User: The target is an RNA recognition motif: MQENNKLYVGNLPYTIDDDALANLFAGIEGVEVAEAKVIIDKFSGRSKGFGFVTVANDEMAQVAITAMNGKEVEGREIVVNIAKPMTNRDDRRPSGGGRQNYGRTYR

The starting nanobody, numbered sequentially, is: QVQLVESGGGLVQAGASLRLSCAASGSISDNYSNIMGWYRQAPGKQRELVAAIDLKFDVINYADSVKGRFTISRDRAKNMVYLQMNSLKPEDTAVYYCNFQRYKRGKLTTSWGQGTQVTVSS

Predicted complex (target, then binder):
């Protein structure tokens, strides 16, 4: 039904890319990372300083929050919490690159 | 391809120390996001993380059961990762596996060592 296995990760150092974000969470006991994505400003090409990590289930998401929320990475205390699910009408607003058949945004 | 070889296991009494070593060979590059660590598996139990270190940012995570007793460290020049295990308890008895993970373009590649037995007697 509702999936609480996607994490918002904020206050990221700008040097963090998708692979580095995944790697930060992969070292946590009881956490399996399925996907990680850093949000990029399409105009500058630079990281917006936040991203999302999807883990295998709800319990792993809580473990990851406990381990990483407030943790210092390159001098920044990162923020980790449950990401809110997107609505069925997400394609009415730009949200980044994608395809029409799955939440594609206009850009 | 990364190959991993563990060493340093053995039989010790409770309260003793051991140091495990993991030698990594093959292509390792600081340009990729790599993590190395130690997992353990006791008979009849699931394999569990003991300690991990992110090789790019030196972010370290420990299992709660080993915090304050175990220390993960590495030698970048030799591609070695170590696990210093102090104040060993019978419940630390397990096969200890070195693990390597690499994320590249969203693809996870995982390598495991063959394991080294640690036995802690009362």

Model: Every structure and outcome here is a computational prediction, unconfirmed by experiment.

User: Does D54T+G106H gain or lose affinity against the starting template?

Model: It loses a great deal of predicted affinity. In the template, D54 in CDR2 hydrogen-bonds to target N23, and the backbone of G106 in CDR3 bonds to target D19. The variant cannot be placed reliably. Replacing a flexible glycine may strain the loop, but either substitution could be responsible.

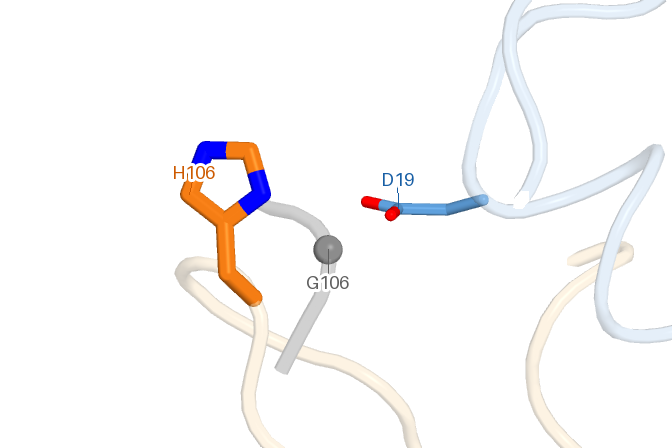
G106H is overlaid on the template's pose near target D19, with the old residue gray, the new orange and the target blue. Dashes in these pictures mark polar contacts in a single prediction; only those that persist from model to model count as bonds in the text.

User: Give me a call on N34R+Y103L: keep, cut or indifferent?

Model: Cut; predicted binding worsens. Binder N34 bonds to target N23 through its backbone, while binder Y103 lies against the target helix at D19, A22, N23 and A26. With a long arginine and a smaller leucine, no dependable arrangement emerges, so the new contacts are unknown.

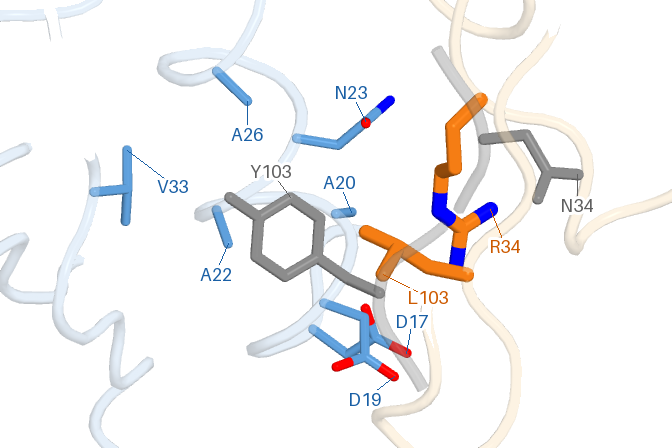
N34R+Y103L is shown with target D19, A22, N23 and A26.

User: How does D54N+F57Y bind compared with the template?

Model: It is predicted to bind more weakly. Binder D54 loses its charge beside target N23, and binder F57, which contacts target I16, A20 and E74, acquires a hydroxyl. The variant's placement is too uncertain to explain the loss.

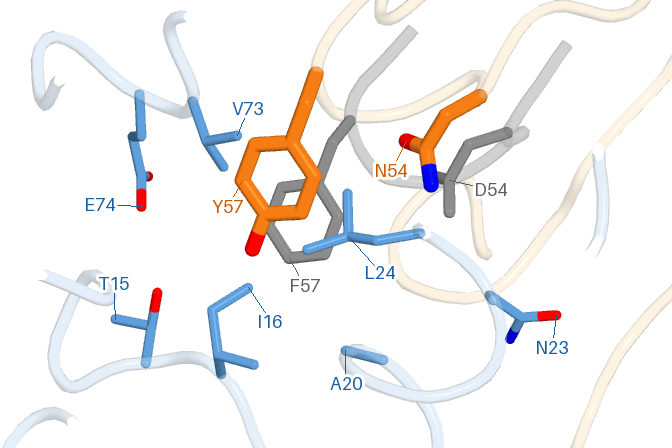
D54N+F57Y is shown with target I16, A20, N23 and E74.

User: Your verdict on L55M+F57Y: tighter, looser or the same?

Model: Tighter in the prediction, and this becomes the template. Binder Y57 keeps the ring's contacts, adds target V73 and hydrogen-bonds to the backbone of target T15. Binder position 55 has no consistent contact either way, so tyrosine is the plausible contributor, though this round does not isolate it. Elsewhere, binder Y103 trades target D19 for V33.

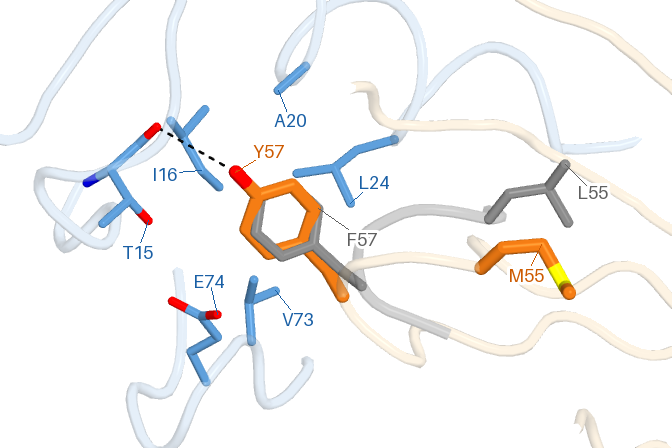
L55M+F57Y is shown with target T15, I16, V73 and E74.

User: Does I35V+I60T gain or lose affinity?

Model: It gains substantially in predicted affinity and becomes the template. The smaller V35 in CDR1 keeps target N23 and adds A26, while binder T60 preserves the backbone bond to target K71. New hydrogen bonds join binder S33 to target N23 and binder Q101 to the backbone of target A26. Less bulk may let the helix settle closer, but the gain belongs to the pair.

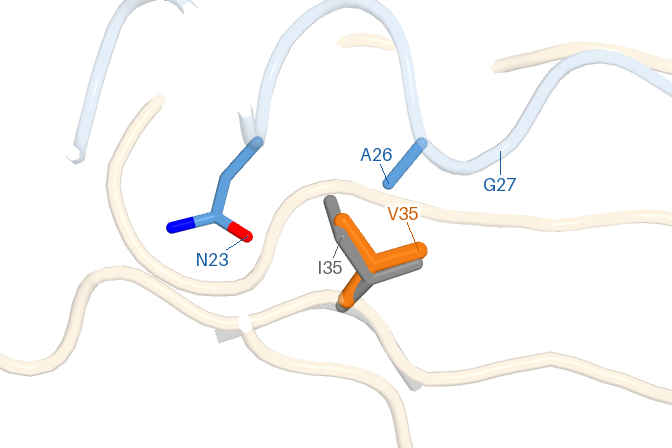
I35V is shown with target N23, A26 and G27.

User: Keep, cut or indifferent for S33R+R102K?

Model: Cut; predicted binding worsens sharply. Binder S33 hydrogen-bonds to target N23 through both backbone and side chain, whereas binder R102 only grazes it. The variant finds no convincing fit, perhaps because arginine is too large for serine's place.

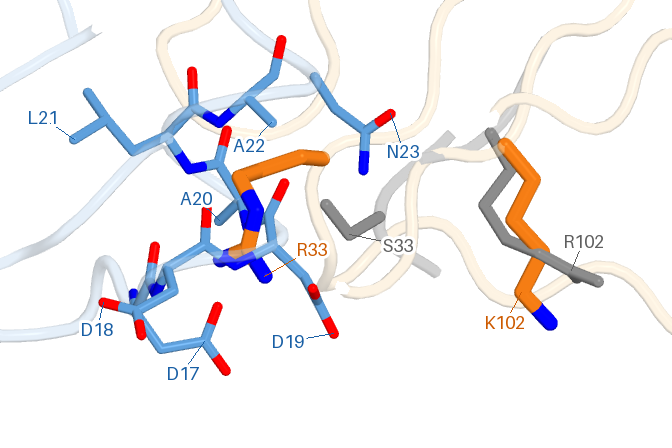
S33R+R102K is overlaid on the template's pose near target D19, A20 and N23.

User: Describe how Y57E+Y103R binds.

Model: It is expected to bind far more weakly than the template. Binder Y57 covers target I16, A20, L24, V73 and E74, and binder Y103 covers target A22, A26 and V33. Charged replacements probably suit these largely nonpolar patches poorly, and no reliable complex is modelled.

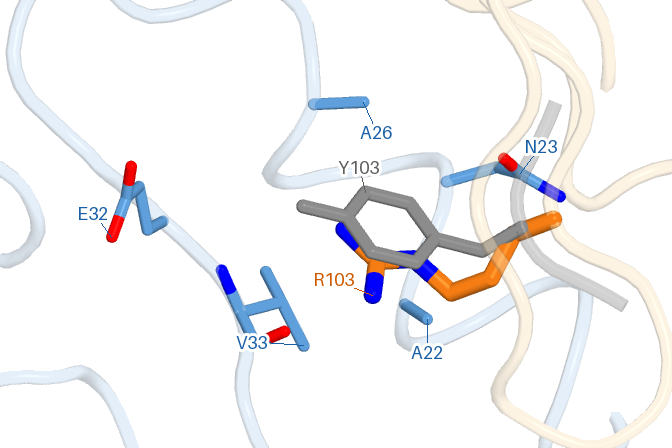
Y103R is overlaid on the template's pose near target A22, A26 and V33.

User: Is D54N+Y103I tighter, looser or the same?

Model: About the same, as predicted, so the template stays. Binder position 54 only brushes target N23 and L24 with either residue. Binder I103 retains target A22 and V33 and its backbone bond to target N23, but gives up target A26 and the hydrogen bond to V33. A branched hydrophobe apparently can replace the ring in this pairing.

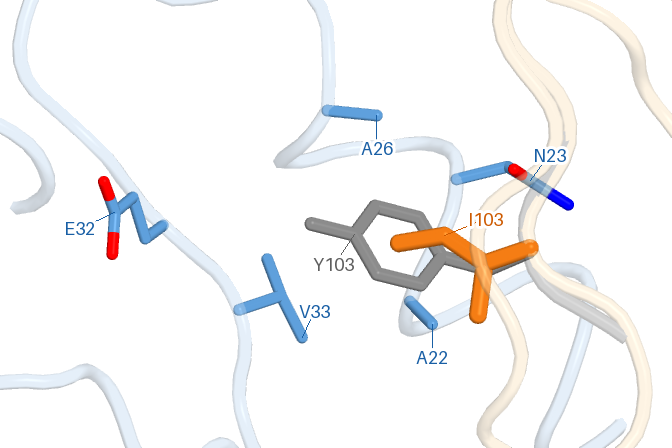
Y103I is shown with target A22, N23, A26 and V33.

User: Does N31R+Y103G gain or lose affinity?

Model: It loses heavily in the prediction. Binder position 31 makes no lasting contact before or after. Binder G103 keeps the backbone bond to target N23 but has no side chain to cover target A22, A26 and V33, a likely cost. Binder V35 and Q101 also lose their hold on target A26.

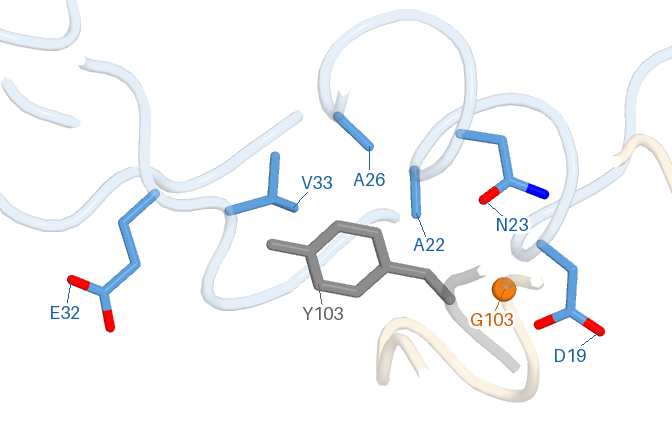
Y103G is shown with target A22, N23, A26 and V33.

User: What is the call on N34T+Q101F?

Model: Cut; modelled binding is much worse. Neither residue at binder position 34 steadily engages the target. Binder F101 rests against target A26 and G27, but cannot make glutamine's hydrogen bond. Binder V35 loses target A26 and binder Y103 loses target V33, suggesting that the new ring displaces its neighbors.

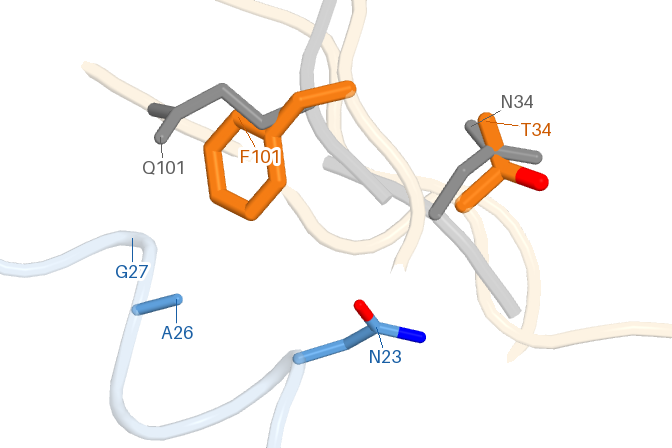
N34T+Q101F is shown with target N23, A26 and G27.

User: How does N31H bind?

Model: It is predicted to bind much as the template does, and is not carried forward. Neither asparagine nor histidine makes a stable contact from this CDR1 position, which probably explains the indifference. Nearby, binder S33 exchanges a hydrogen bond to target N23 for contact with target A20.

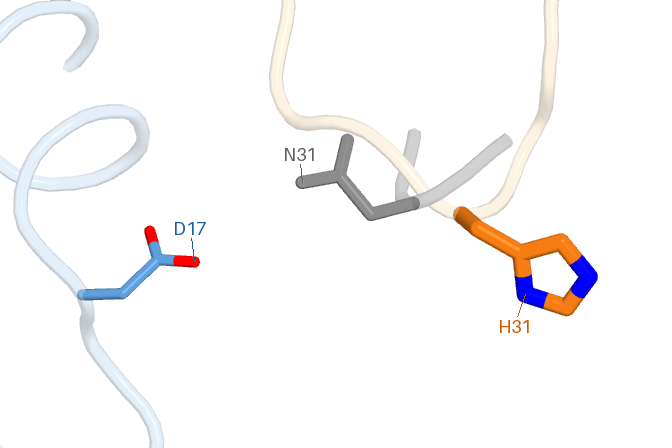
N31H is shown with target D17.

User: Tighter, looser or the same for N34I+Y103F?

Model: Much looser, by prediction. Binder position 34 still has no regular partner. Binder F103 contacts target A22, N23 and V33, but loses A26 and the hydrogen bond to V33. Binder V35 also loses target A26. Since isoleucine at 103 tolerates similar losses, the missing hydroxyl is an incomplete explanation, and N34I may disturb CDR1 indirectly.

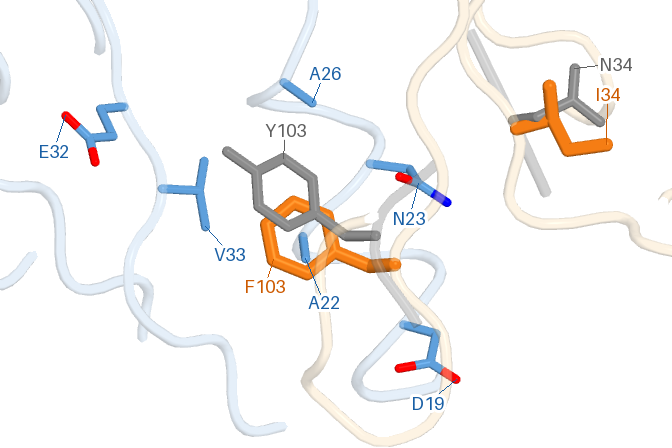
N34I+Y103F is shown with target A22, N23, A26 and V33.

User: Does V59I+R102F gain or lose affinity?

Model: Its computed affinity falls steeply. Binder V59 nestles among target L24, M68, K71 and V73, while binder R102 hardly reaches target N23. The valine's site may lack room for isoleucine, but without a trustworthy structure for the variant, neither substitution can be singled out.

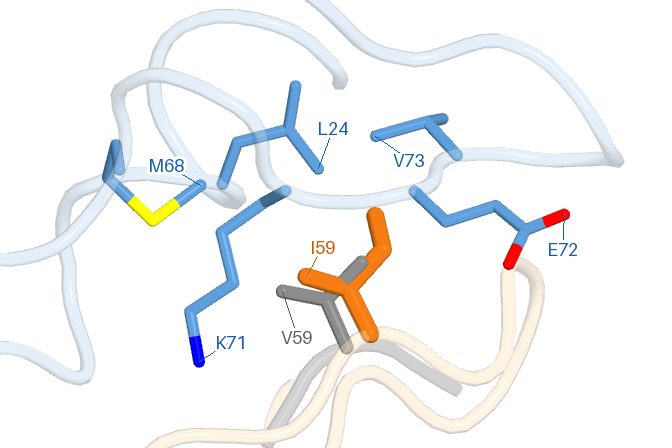
V59I is shown with target L24, M68, K71 and V73.

User: Keep, cut or indifferent for V35L+K104R?

Model: Cut; predicted binding is far worse. Binder position 35 shifts from target N23 and A26 to A26 and G27, and binder R104 only skims target D19, where lysine lies snugly. Binder S33, L49 and Q101 lose hydrogen bonds too, so the longer leucine may push the helix out of register.

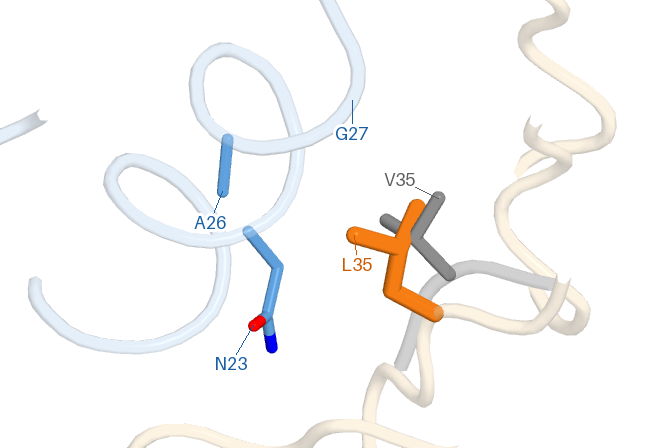
V35L is shown with target N23, A26 and G27.

User: Describe how Q101K binds.

Model: It is predicted to bind more tightly, and becomes the template. Glutamine's bond to the backbone of target A26 gives way to lysine's faint contact with target N23 and A26, while binder Y103 gains packing against target N23. These contacts do not clearly explain the gain. Positive charge may suit this acidic face of the target.

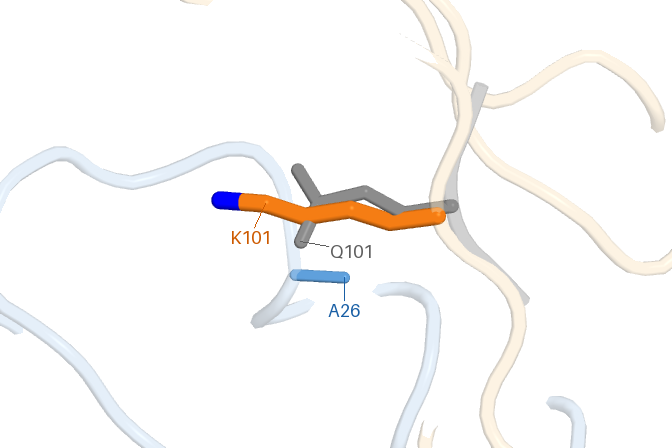
Q101K is shown with target A26.

User: Your verdict on S33H+K101S?

Model: Far looser in the model. Binder H33 leans on target A20 and N23 without serine's hydrogen bonds, and binder S101 drops the positive charge and scarcely meets target N23. Binder Y57 also loses its bond to target T15, and binder K104 its contact with target D19. Both substitutions could contribute.

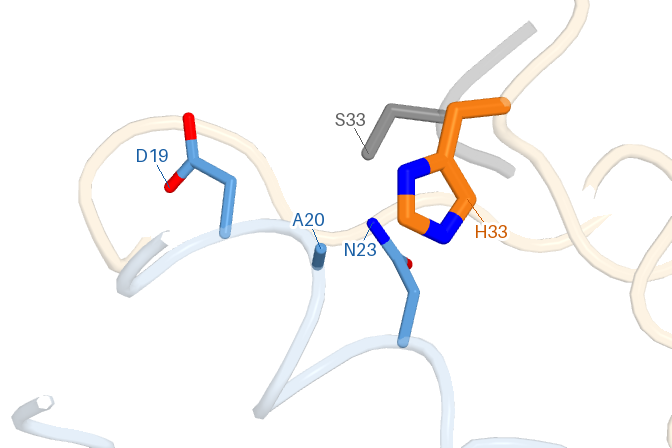
S33H is shown with target D19, A20 and N23.

User: Does V35S+K104V gain or lose affinity?

Model: It loses predicted affinity. Binder S35 keeps target A26 but loses N23, and binder V104 has only glancing contact with target D19. Reduced nonpolar packing and the removal of a positive charge beside aspartate are both plausible costs.

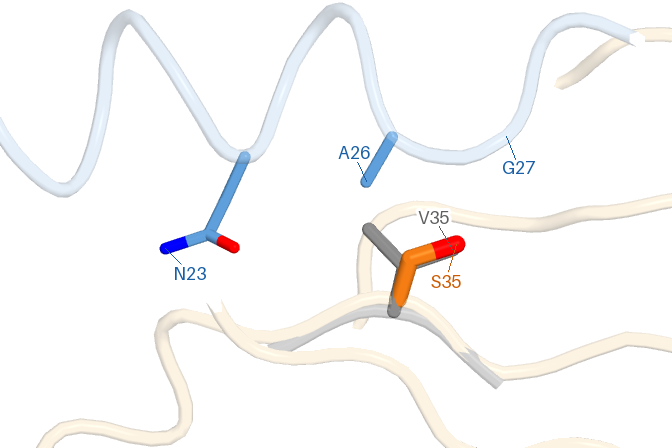
V35S is shown with target N23, A26 and G27.

User: Which design is best overall?

Model: The template carrying I35V+L55M+F57Y+I60T+Q101K has a confidently modelled interface and is predicted to bind far better than the start.

Its sequence is: QVQLVESGGGLVQAGASLRLSCAASGSISDNYSNVMGWYRQAPGKQRELVAAIDMKYDVTNYADSVKGRFTISRDRAKNMVYLQMNSLKPEDTAVYYCNFKRYKRGKLTTSWGQGTQVTVSS

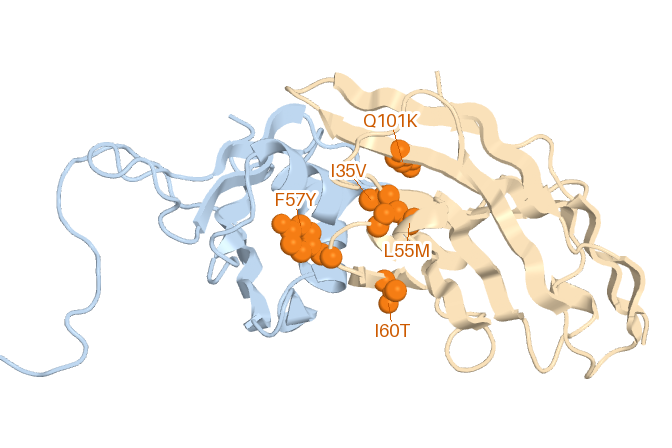
The final complex shows the target in pale blue, the binder in pale orange and the substituted side chains as orange spheres.

User: What does this target want from a binder?

Model: The predictions favor compact CDR1 residues against the target helix: binder S33 to hydrogen-bond with target N23, and binder V35 to fit against target N23 and A26. In CDR2, they favor Y57 spanning target T15, I16, V73 and E74, and binder V59 against target L24 and V73, with binder T60 and N61 bonding to target K71. In CDR3, they favor a sizeable hydrophobic side chain at 103 over target A22 and V33, and lysine at 101. Binder K104 and the R105 backbone meet target D19.

They disfavor bulk at binder position 33, leucine or serine at 35, charge at 57 or 103, glycine at 103, and phenylalanine or serine at 101. Every round replacing binder N34 or R102 also fares worse, despite their sparse contacts. These warnings all come from paired substitutions, so they are provisional; among the predicted gains, only Q101K stands on its own.